Nanobody design against a Bacillus UspA domain-containing protein

The starting design is a nanobody (VHH) that sits mainly on two helical stretches of its target, a UspA domain-containing protein from Bacillus. All structures and binding effects here are predictions and may be mistaken.

Target sequence: MRSIIVPIDGSRQSLAALRFAITIAKALGDELVLLSVHGSSQILGENMLRDAAAIAGQEGVPYRTKVRVGGNPTIEISFEANDPDVRCIVMGLRGSGSDAASGKTLGSVSQGLLQLVKCPITFVPYGD

Starting nanobody: QVQLQESGGGLVQPGGSLRLSCAASGRILSNAYISWFRQAPGKEREFVAVAAGIGDGTFYADSVQGRFTVSRDDAKNTVYLQMNSLKPEDTAVYYCAIYQYLPGGGTYNYWGQGTQVTVSS

Predicted complex (target, then binder):
């Protein structure tokens, strides 16, 4: 059984990415790895994953949760995703921060992952 | 157990270059990420650069992209940070850190003591 990394930052984009990842995981028999990288708090990181875990559980998809505290999201996500059993990353095109003022197509975490990750990455846009 | 020792810091003029070294005293796993962080007085520690596992990619903070180059020499258990075109805002204590697998997942589990870099006229 392979796994799909789903970074969760509490944004609507990360939850949209989760819904897409659930579809893939059901079709392929994969497990979801719900990953939160929180700046300072294990408990707040766990709270951020609560809704995502409930959605995966209601859909009957195998999942596990991981919280990383104080790490750089790009490093933490790429480290988890470079496990040979990982099929892909499914993540939001942009994160919880605003990128509108920057004019960027990809968020800064997404751009960093393109340099560090060996597996496929699926970016899920959030519609208007 | 791994111990890390940074060296190569010092005083340099704006526009100058320094090469920091981080020597490890124990085994570093081939898939370990080796990173540089820095901390200026009164500020939080910030990410500078990372070398992923052996033969893998690198990544840089926007503030140093194009000026700094991270590399690793696994035969010598050493990581380098080449810093070019240095600016006063690069003044900080620079730390190297290793991120590798532990029971319960990966984490930054070894940190050096730091080396001071001062960029000033």
């Amino acid at each position: 059984m392979r796994s799909i990394i789903v970074p969760i930052d509490g944004s609507r984009q990360s939850l949209a990415a989760l819904r897409f990842a659930i579809t893939i995981a059901k079709a392929l028999g994969d497990e979801l790895v719900l990953l939160s990288v929180h700046g300072s708090s294990q408990i707040l990181g766990e709270n951020m994953l609560r809704d995502a875990a409930a959605i995966a559980g209601q859909e009957g998809v195998p999942y596990r949760t991981k919280v990383r505290v104080g790490g750089n999201p790009t490093i933490e996500i790429s480290f988890e995703a470079n496990d040979p059993d990982v099929r892909c990353i499914v993540m939001g095109l942009r994160g919880s921060g605003s990128d509108a003022a920057s004019g960027k197509t990809l968020g800064s975490v997404s751009q960093g992952l393109l340099q560090l990750v060996k597996c496929p990455i699926t970016f899920v846009p959030y519609g208007d | 157990q791994v111990q890390l020792q940074e060296s190569g810091g010092g005083l340099v003029q704006p526009g100058g270059s320094l090469r920091l070294s981080c020597a490890a005293s124990g085994r570093i796993l081939s898939n370990a990420y080796i990173s540089w962080f820095r901390q200026a007085p009164g500020k939080e520690r910030e990410f500078v650069a990372v070398a992923a596992g052996i033969g893998d990619g690198t990544f840089y903070a926007d503030s140093v992209q194009g000026r700094f180059t991270v590399s690793r020499d696994d035969a010598k258990n050493t990581v380098y940070l080449q810093m070019n075109s240095l600016k006063p805002e690069d003044t900080a204590v620079y730390y190297c850190a290793i991120y590798q697998y532990l029971p319960g997942g990966g984490t930054y589990n070894y940190w050096g003591q730091g080396t001071q870099v001062t960029v000033s006229s």

Numbering runs sequentially along each chain and follows no antibody scheme. On one helix, the target's Ile75 meets the binder's Tyr33 (CDR1), Phe47 (framework) and Val50 (CDR2), while its Phe79 meets Tyr33 and the CDR3 residues Tyr99 and Tyr101. Tyr33 hydrogen-bonds to target Ser78 and Asn82, and Tyr99 to Glu76. The binder's Phe59 (CDR2) spans from target Thr74 to Gly112, Gln115 and Leu116 on the other helix.

1. Thr58Leu, in CDR2, leaves predicted affinity about the same. Both side chains only graze the target's Gln115 and Leu116, so the extra hydrophobic bulk seems to find little to cover. The starting design remains the current lead.

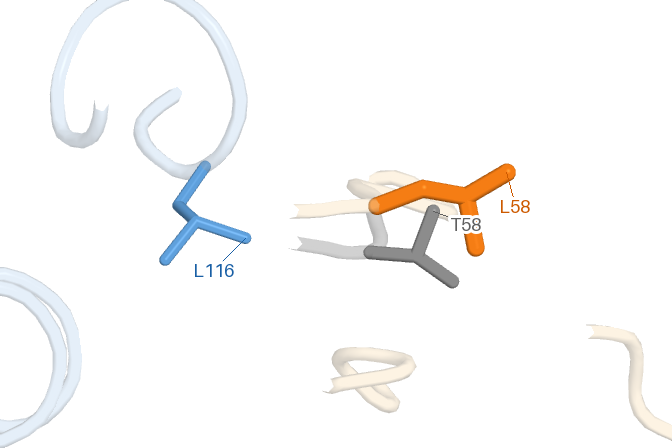
Thr58Leu beside target Leu116, with the old side chain gray, the new one orange and the target's residues blue. In every panel, a dashed line is a polar contact in that particular model; some don't hold up in repeat predictions, and the text doesn't count them.

2. Tyr33Val + Phe59Thr, in CDR1 and CDR2, comes out behind in the prediction and is dropped. The binder can no longer be placed reliably. Short side chains replace the rings that covered the target's Ile75, Phe79 and Leu116, which plausibly costs buried surface, but neither edit can be singled out.

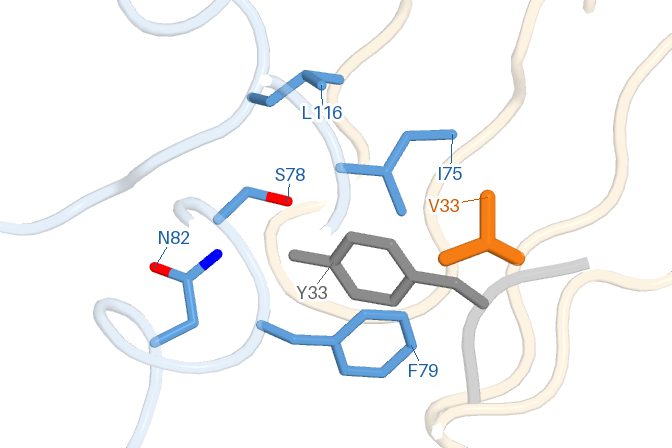
Tyr33Val with target Ile75, Ser78, Phe79, Asn82 and Leu116.

3. With Tyr33Arg, predicted affinity falls. The model finds no dependable binding position, and the edit is set aside. Arginine can donate hydrogen bonds, but a flexible, charged side chain probably suits the target's hydrophobic Ile75 and Phe79 less well than a ring does.

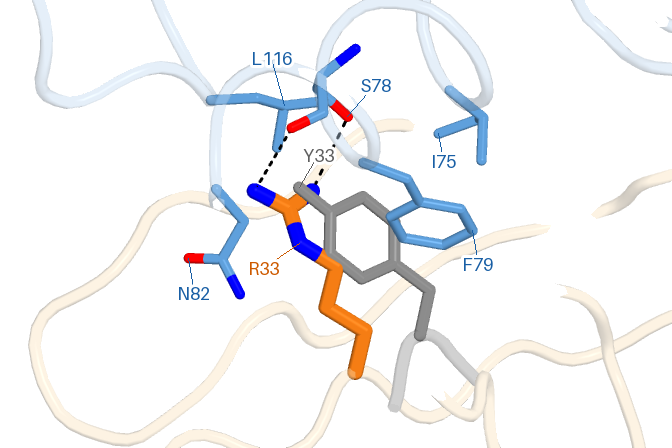
Tyr33Arg with target Ile75, Ser78, Phe79 and Asn82.

4. Phe59Val + Gly104Asn, in CDR2 and CDR3, comes out about level in the prediction. Val59 retains the target's Gly112 and Leu116 but loses Thr74 and Gln115, and the binder's Tyr33 eases away from Ser78. Meanwhile Asn104 forms a backbone-to-backbone hydrogen bond with target Val69, and the backbone of binder Pro103 bonds to Arg68. Gains and losses may cancel, and neither edit is kept.

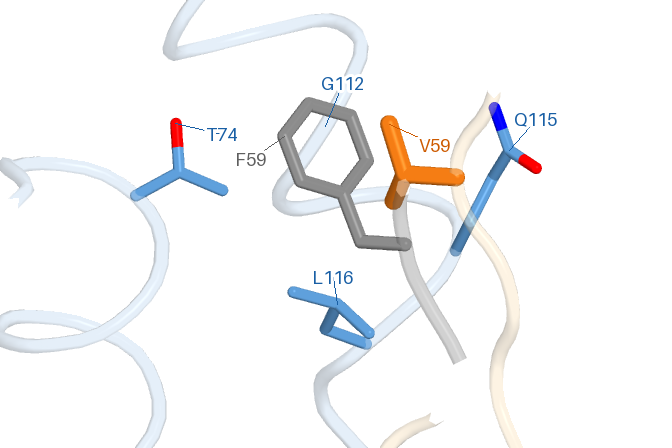
Phe59Val with target Thr74, Gly112, Gln115 and Leu116.

5. Tyr99Phe, in CDR3, is expected to reduce affinity and is not adopted. It removes only the hydroxyl that bonded to the target's Glu76, yet the binder's placement becomes uncertain. This suggests that the carboxylate needs a polar partner.

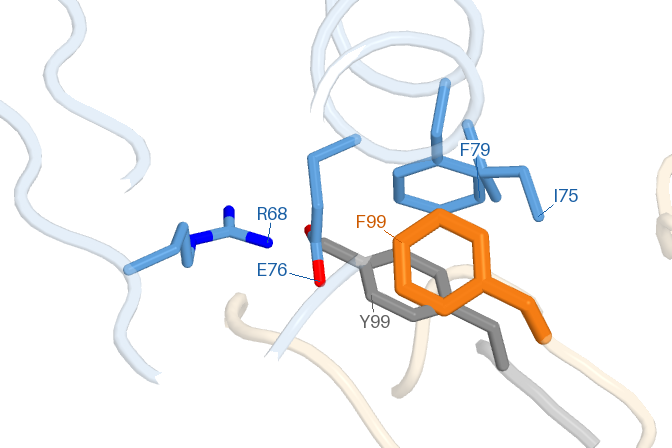
Tyr99Phe with target Arg68, Ile75, Glu76 and Phe79.

6. Gly55Leu + Tyr99Arg, in CDR2 and CDR3, comes out ahead in the prediction. Arg99 turns the hydrogen bond with target Glu76 into a salt bridge and still lies against Phe79. Leu55 reaches target Lys118, where glycine made no lasting contact. The binder also shifts, bringing its Tyr101 against Asp83. Either edit could contribute, and both enter the current lead.

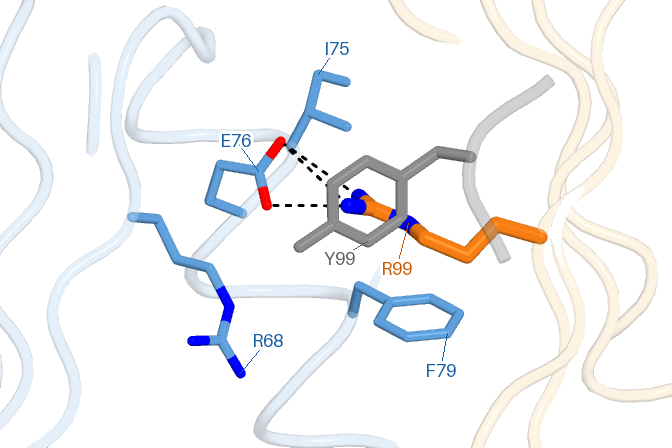
Tyr99Arg with target Arg68, Ile75, Glu76 and Phe79.

7. With Tyr101Trp, in CDR3, predicted affinity rises. Tyrosine touched the target's Phe79 and Asp83 and hydrogen-bonded to Glu80. Tryptophan rests against all of these and bonds to the backbone of Phe79 instead. The indole's broad face and NH donor appear to suit the end of this helix, and Trp101 is carried forward.

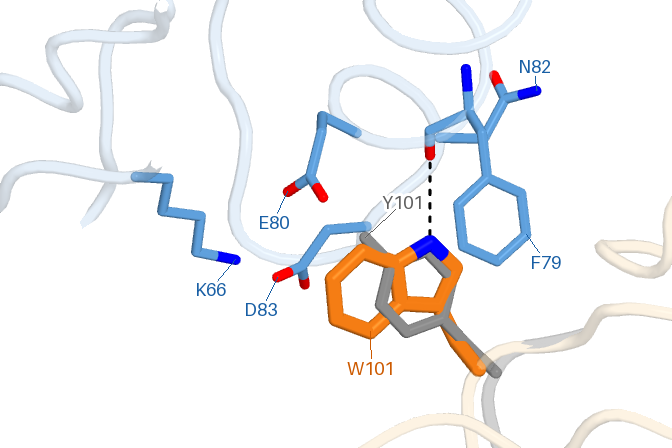
Tyr101Trp with target Phe79, Glu80, Asn82 and Asp83.

8. Tyr33Phe + Ala52Phe, in CDR1 and CDR2, is expected to enhance affinity. Phe33 gives up the hydrogen bonds to target Ser78, Asn82 and the Phe79 backbone, but keeps its nonpolar contacts and adds Leu116. Where alanine only brushed Leu116, Phe52 fills the space by the target's Asn82, Leu116, Val117 and Lys118. The binder's Trp101 gains Pro84, while its Ile54 loses Lys118. Wider hydrophobic cover is a likely reason for the result, and the pair joins the current lead.

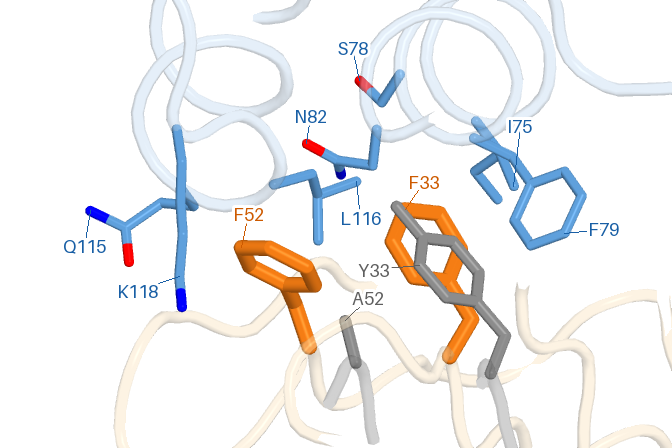
Tyr33Phe + Ala52Phe with target Ile75, Phe79, Asn82, Leu116 and Lys118.

9. Arg99His comes out far behind in the prediction, with no trustworthy placement of the binder. Histidine is shorter and mostly uncharged at neutral pH, so it probably cannot reproduce the salt bridge to the target's Glu76. Arg99 stays.

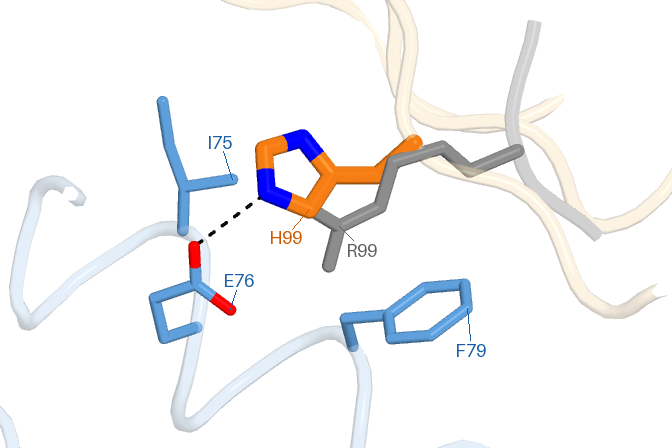
Arg99His with target Ile75, Glu76 and Phe79.

10. For Gly57Ser, in CDR2, predicted affinity rises. Glycine only skimmed the target's Gln115, whereas serine hydrogen-bonds to its backbone. Nearby, the binder's Ile54 regains Lys118 and its Leu55 meets Leu116, though Phe52 loses Lys118. The small polar side chain may help seat the loop, and this version becomes the current lead.

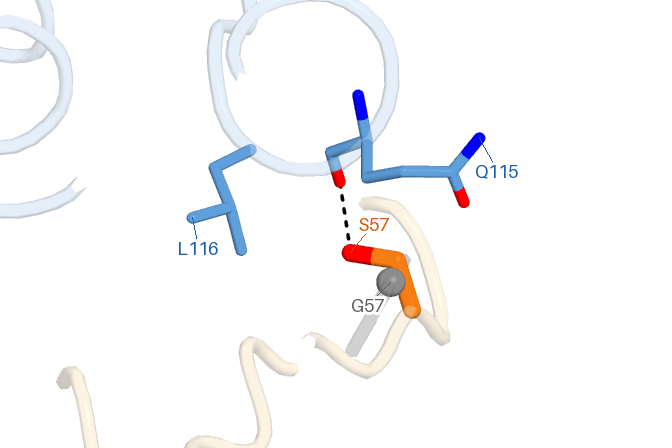
Gly57Ser with target Gln115 and Leu116.

11. With Phe33Met + Phe59Leu, predicted affinity falls sharply. Both positions lose the target's Ile75, and Leu59 also trades Thr74 for Gln115. In CDR2, the Ser57 hydrogen bond disappears, as do the contacts of Ile54 with Lys118 and Leu55 with Leu116. New links form from binder Asn31 to Asn82, Phe37 to Ile75 and Asp56 to Lys118, the last a salt bridge, but apparently do not compensate. Each edit's share is unknown, and both are discarded.

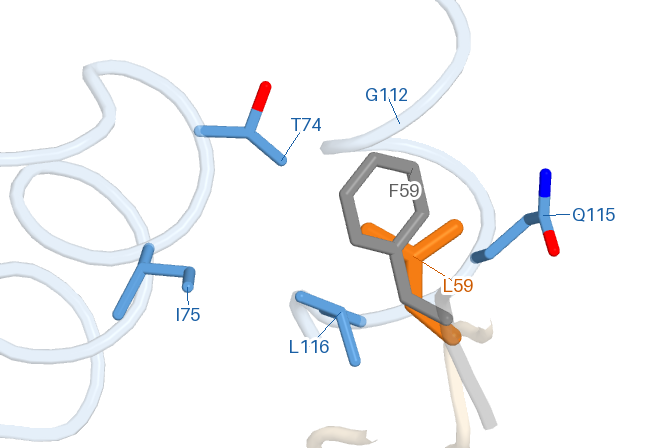
Phe59Leu with target Thr74, Ile75, Gly112, Gln115 and Leu116.

12. Phe33Tyr is expected to reduce affinity. Tyrosine keeps the ring's contacts with target Ile75, Ser78 and Phe79, and adds hydrogen bonds to Ser78, Asn82 and the backbones of Ser78 and Leu116. The contacts alone do not explain the loss. Burying a hydroxyl may cost more than its bonds repay now that the binder carries Phe52. The current lead keeps Phe33.

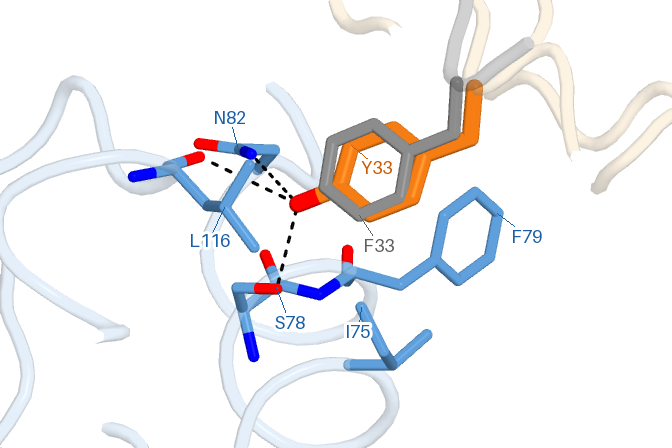
Phe33Tyr with target Ser78, Phe79, Asn82 and Leu116.

13. Arg99Ile is expected to reduce affinity greatly and is not kept. Isoleucine still touches the target's Phe79 and avoids arginine's like-charge approach to Arg68, but it forfeits the Glu76 salt bridge. The binder's Trp101 also loses its hydrogen bond, Phe59 leaves Ile75 and Ile54 leaves Lys118, while Phe33 picks up Leu116. The salt bridge seems to be worth more than any nearby repulsion costs.

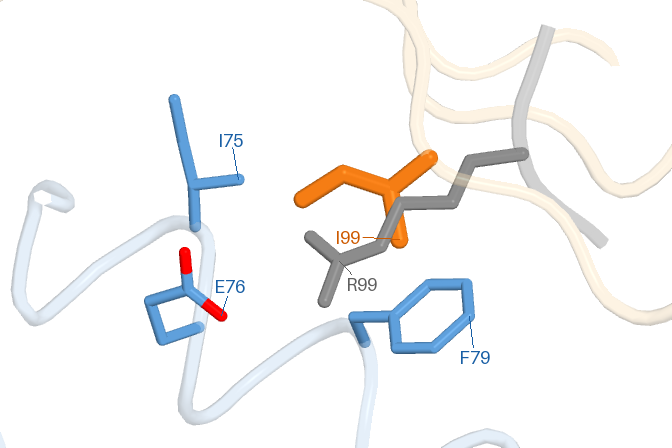
Arg99Ile with target Ile75, Glu76 and Phe79.

14. Phe33Asn + Arg99Phe lands far behind the current lead in the prediction. The modelled binder has no clear resting place. The pair removes both the ring over target Ile75 and the charge facing Glu76, and either loss could be responsible. Neither edit is retained.

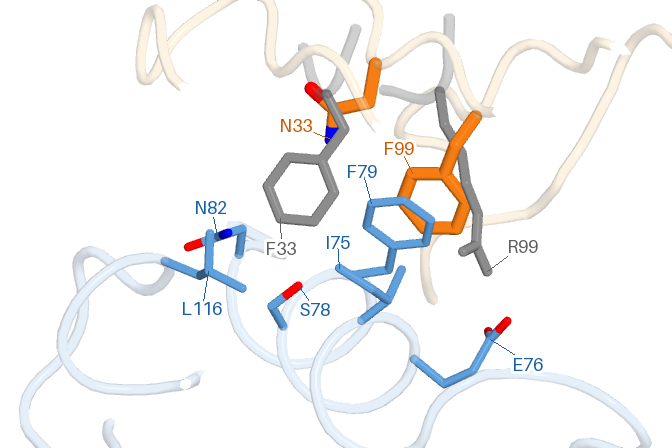
Phe33Asn + Arg99Phe with target Ile75, Glu76, Ser78 and Phe79.

15. With Arg99Tyr, predicted affinity falls steeply, and the binder's position is left unresolved. Tyrosine served in the starting design, but here its neutral hydroxyl appears to be a poor substitute for a charge facing the target's Glu76. This reversal suggests that arginine contributed in step 6, and it remains in place.

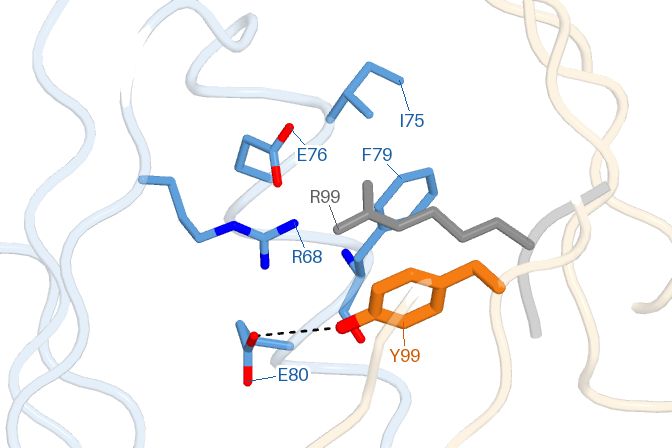
Arg99Tyr with target Arg68, Glu76, Phe79 and Glu80.

16. Trp101Phe comes out far behind in the prediction. Phenylalanine keeps the target's Phe79, Asn82 and Asp83, but loses Glu80, Pro84 and the hydrogen bond to the Phe79 backbone. Since tyrosine also trails tryptophan, the indole's size and the position of its NH probably matter. Trp101 is retained.

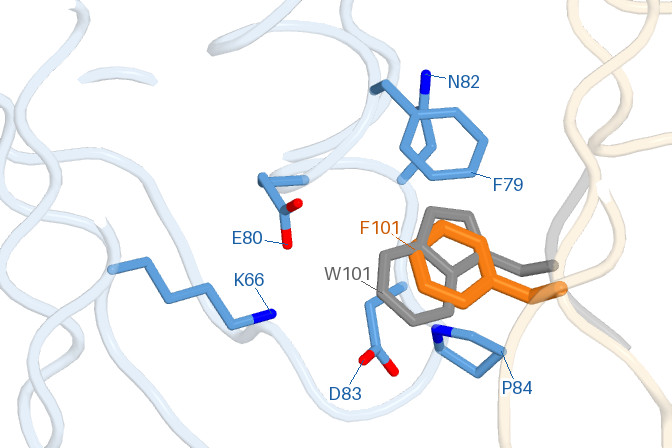
Trp101Phe with target Phe79, Glu80, Asn82, Asp83 and Pro84.

The best design overall is the one from step 10, carrying Tyr33Phe + Ala52Phe + Gly55Leu + Gly57Ser + Tyr99Arg + Tyr101Trp. It comes out far ahead of the start in the prediction, although its modelled interface is only moderately certain.

Final nanobody: QVQLQESGGGLVQPGGSLRLSCAASGRILSNAFISWFRQAPGKEREFVAVAFGILDSTFYADSVQGRFTVSRDDAKNTVYLQMNSLKPEDTAVYYCAIRQWLPGGGTYNYWGQGTQVTVSS

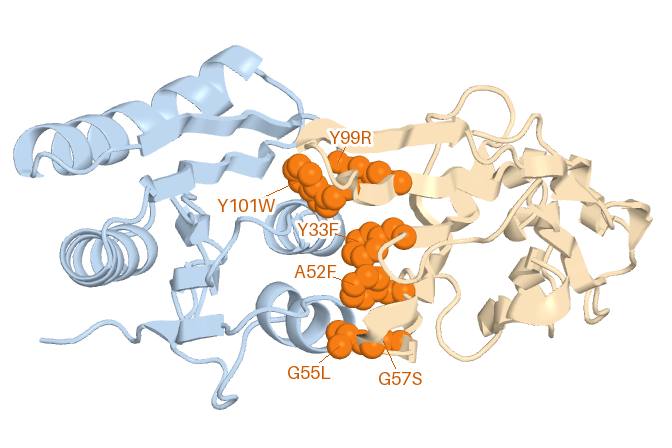
The whole final complex, with the target pale blue, the binder pale orange and the side chains that differ from the start as orange spheres.

The predictions favor a hydrophobic binder surface over the target's Ile75, Phe79 and Leu116, with a few well-placed polar groups around it. In the binder, that means phenylalanine at 33, supported by Phe47, Val50 and Phe59. They also favor arginine at 99 to pair with target Glu76, tryptophan at 101 to cover the end of the helix and bond to the Phe79 backbone, and serine at 57 for the Gln115 backbone. Phe52 and Leu55 extend the cover around target Leu116, though neither is tested alone.

The predictions argue against neutral replacements for Arg99, smaller rings at 101, and arginine or a restored hydroxyl at 33. Other non-aromatic residues at 33 also fare poorly, but appear only in paired edits. The need for a ring at 59 is less settled, and leucine at 58 offers no expected gain. Added hydrogen bonds do not by themselves mean higher predicted affinity against this target.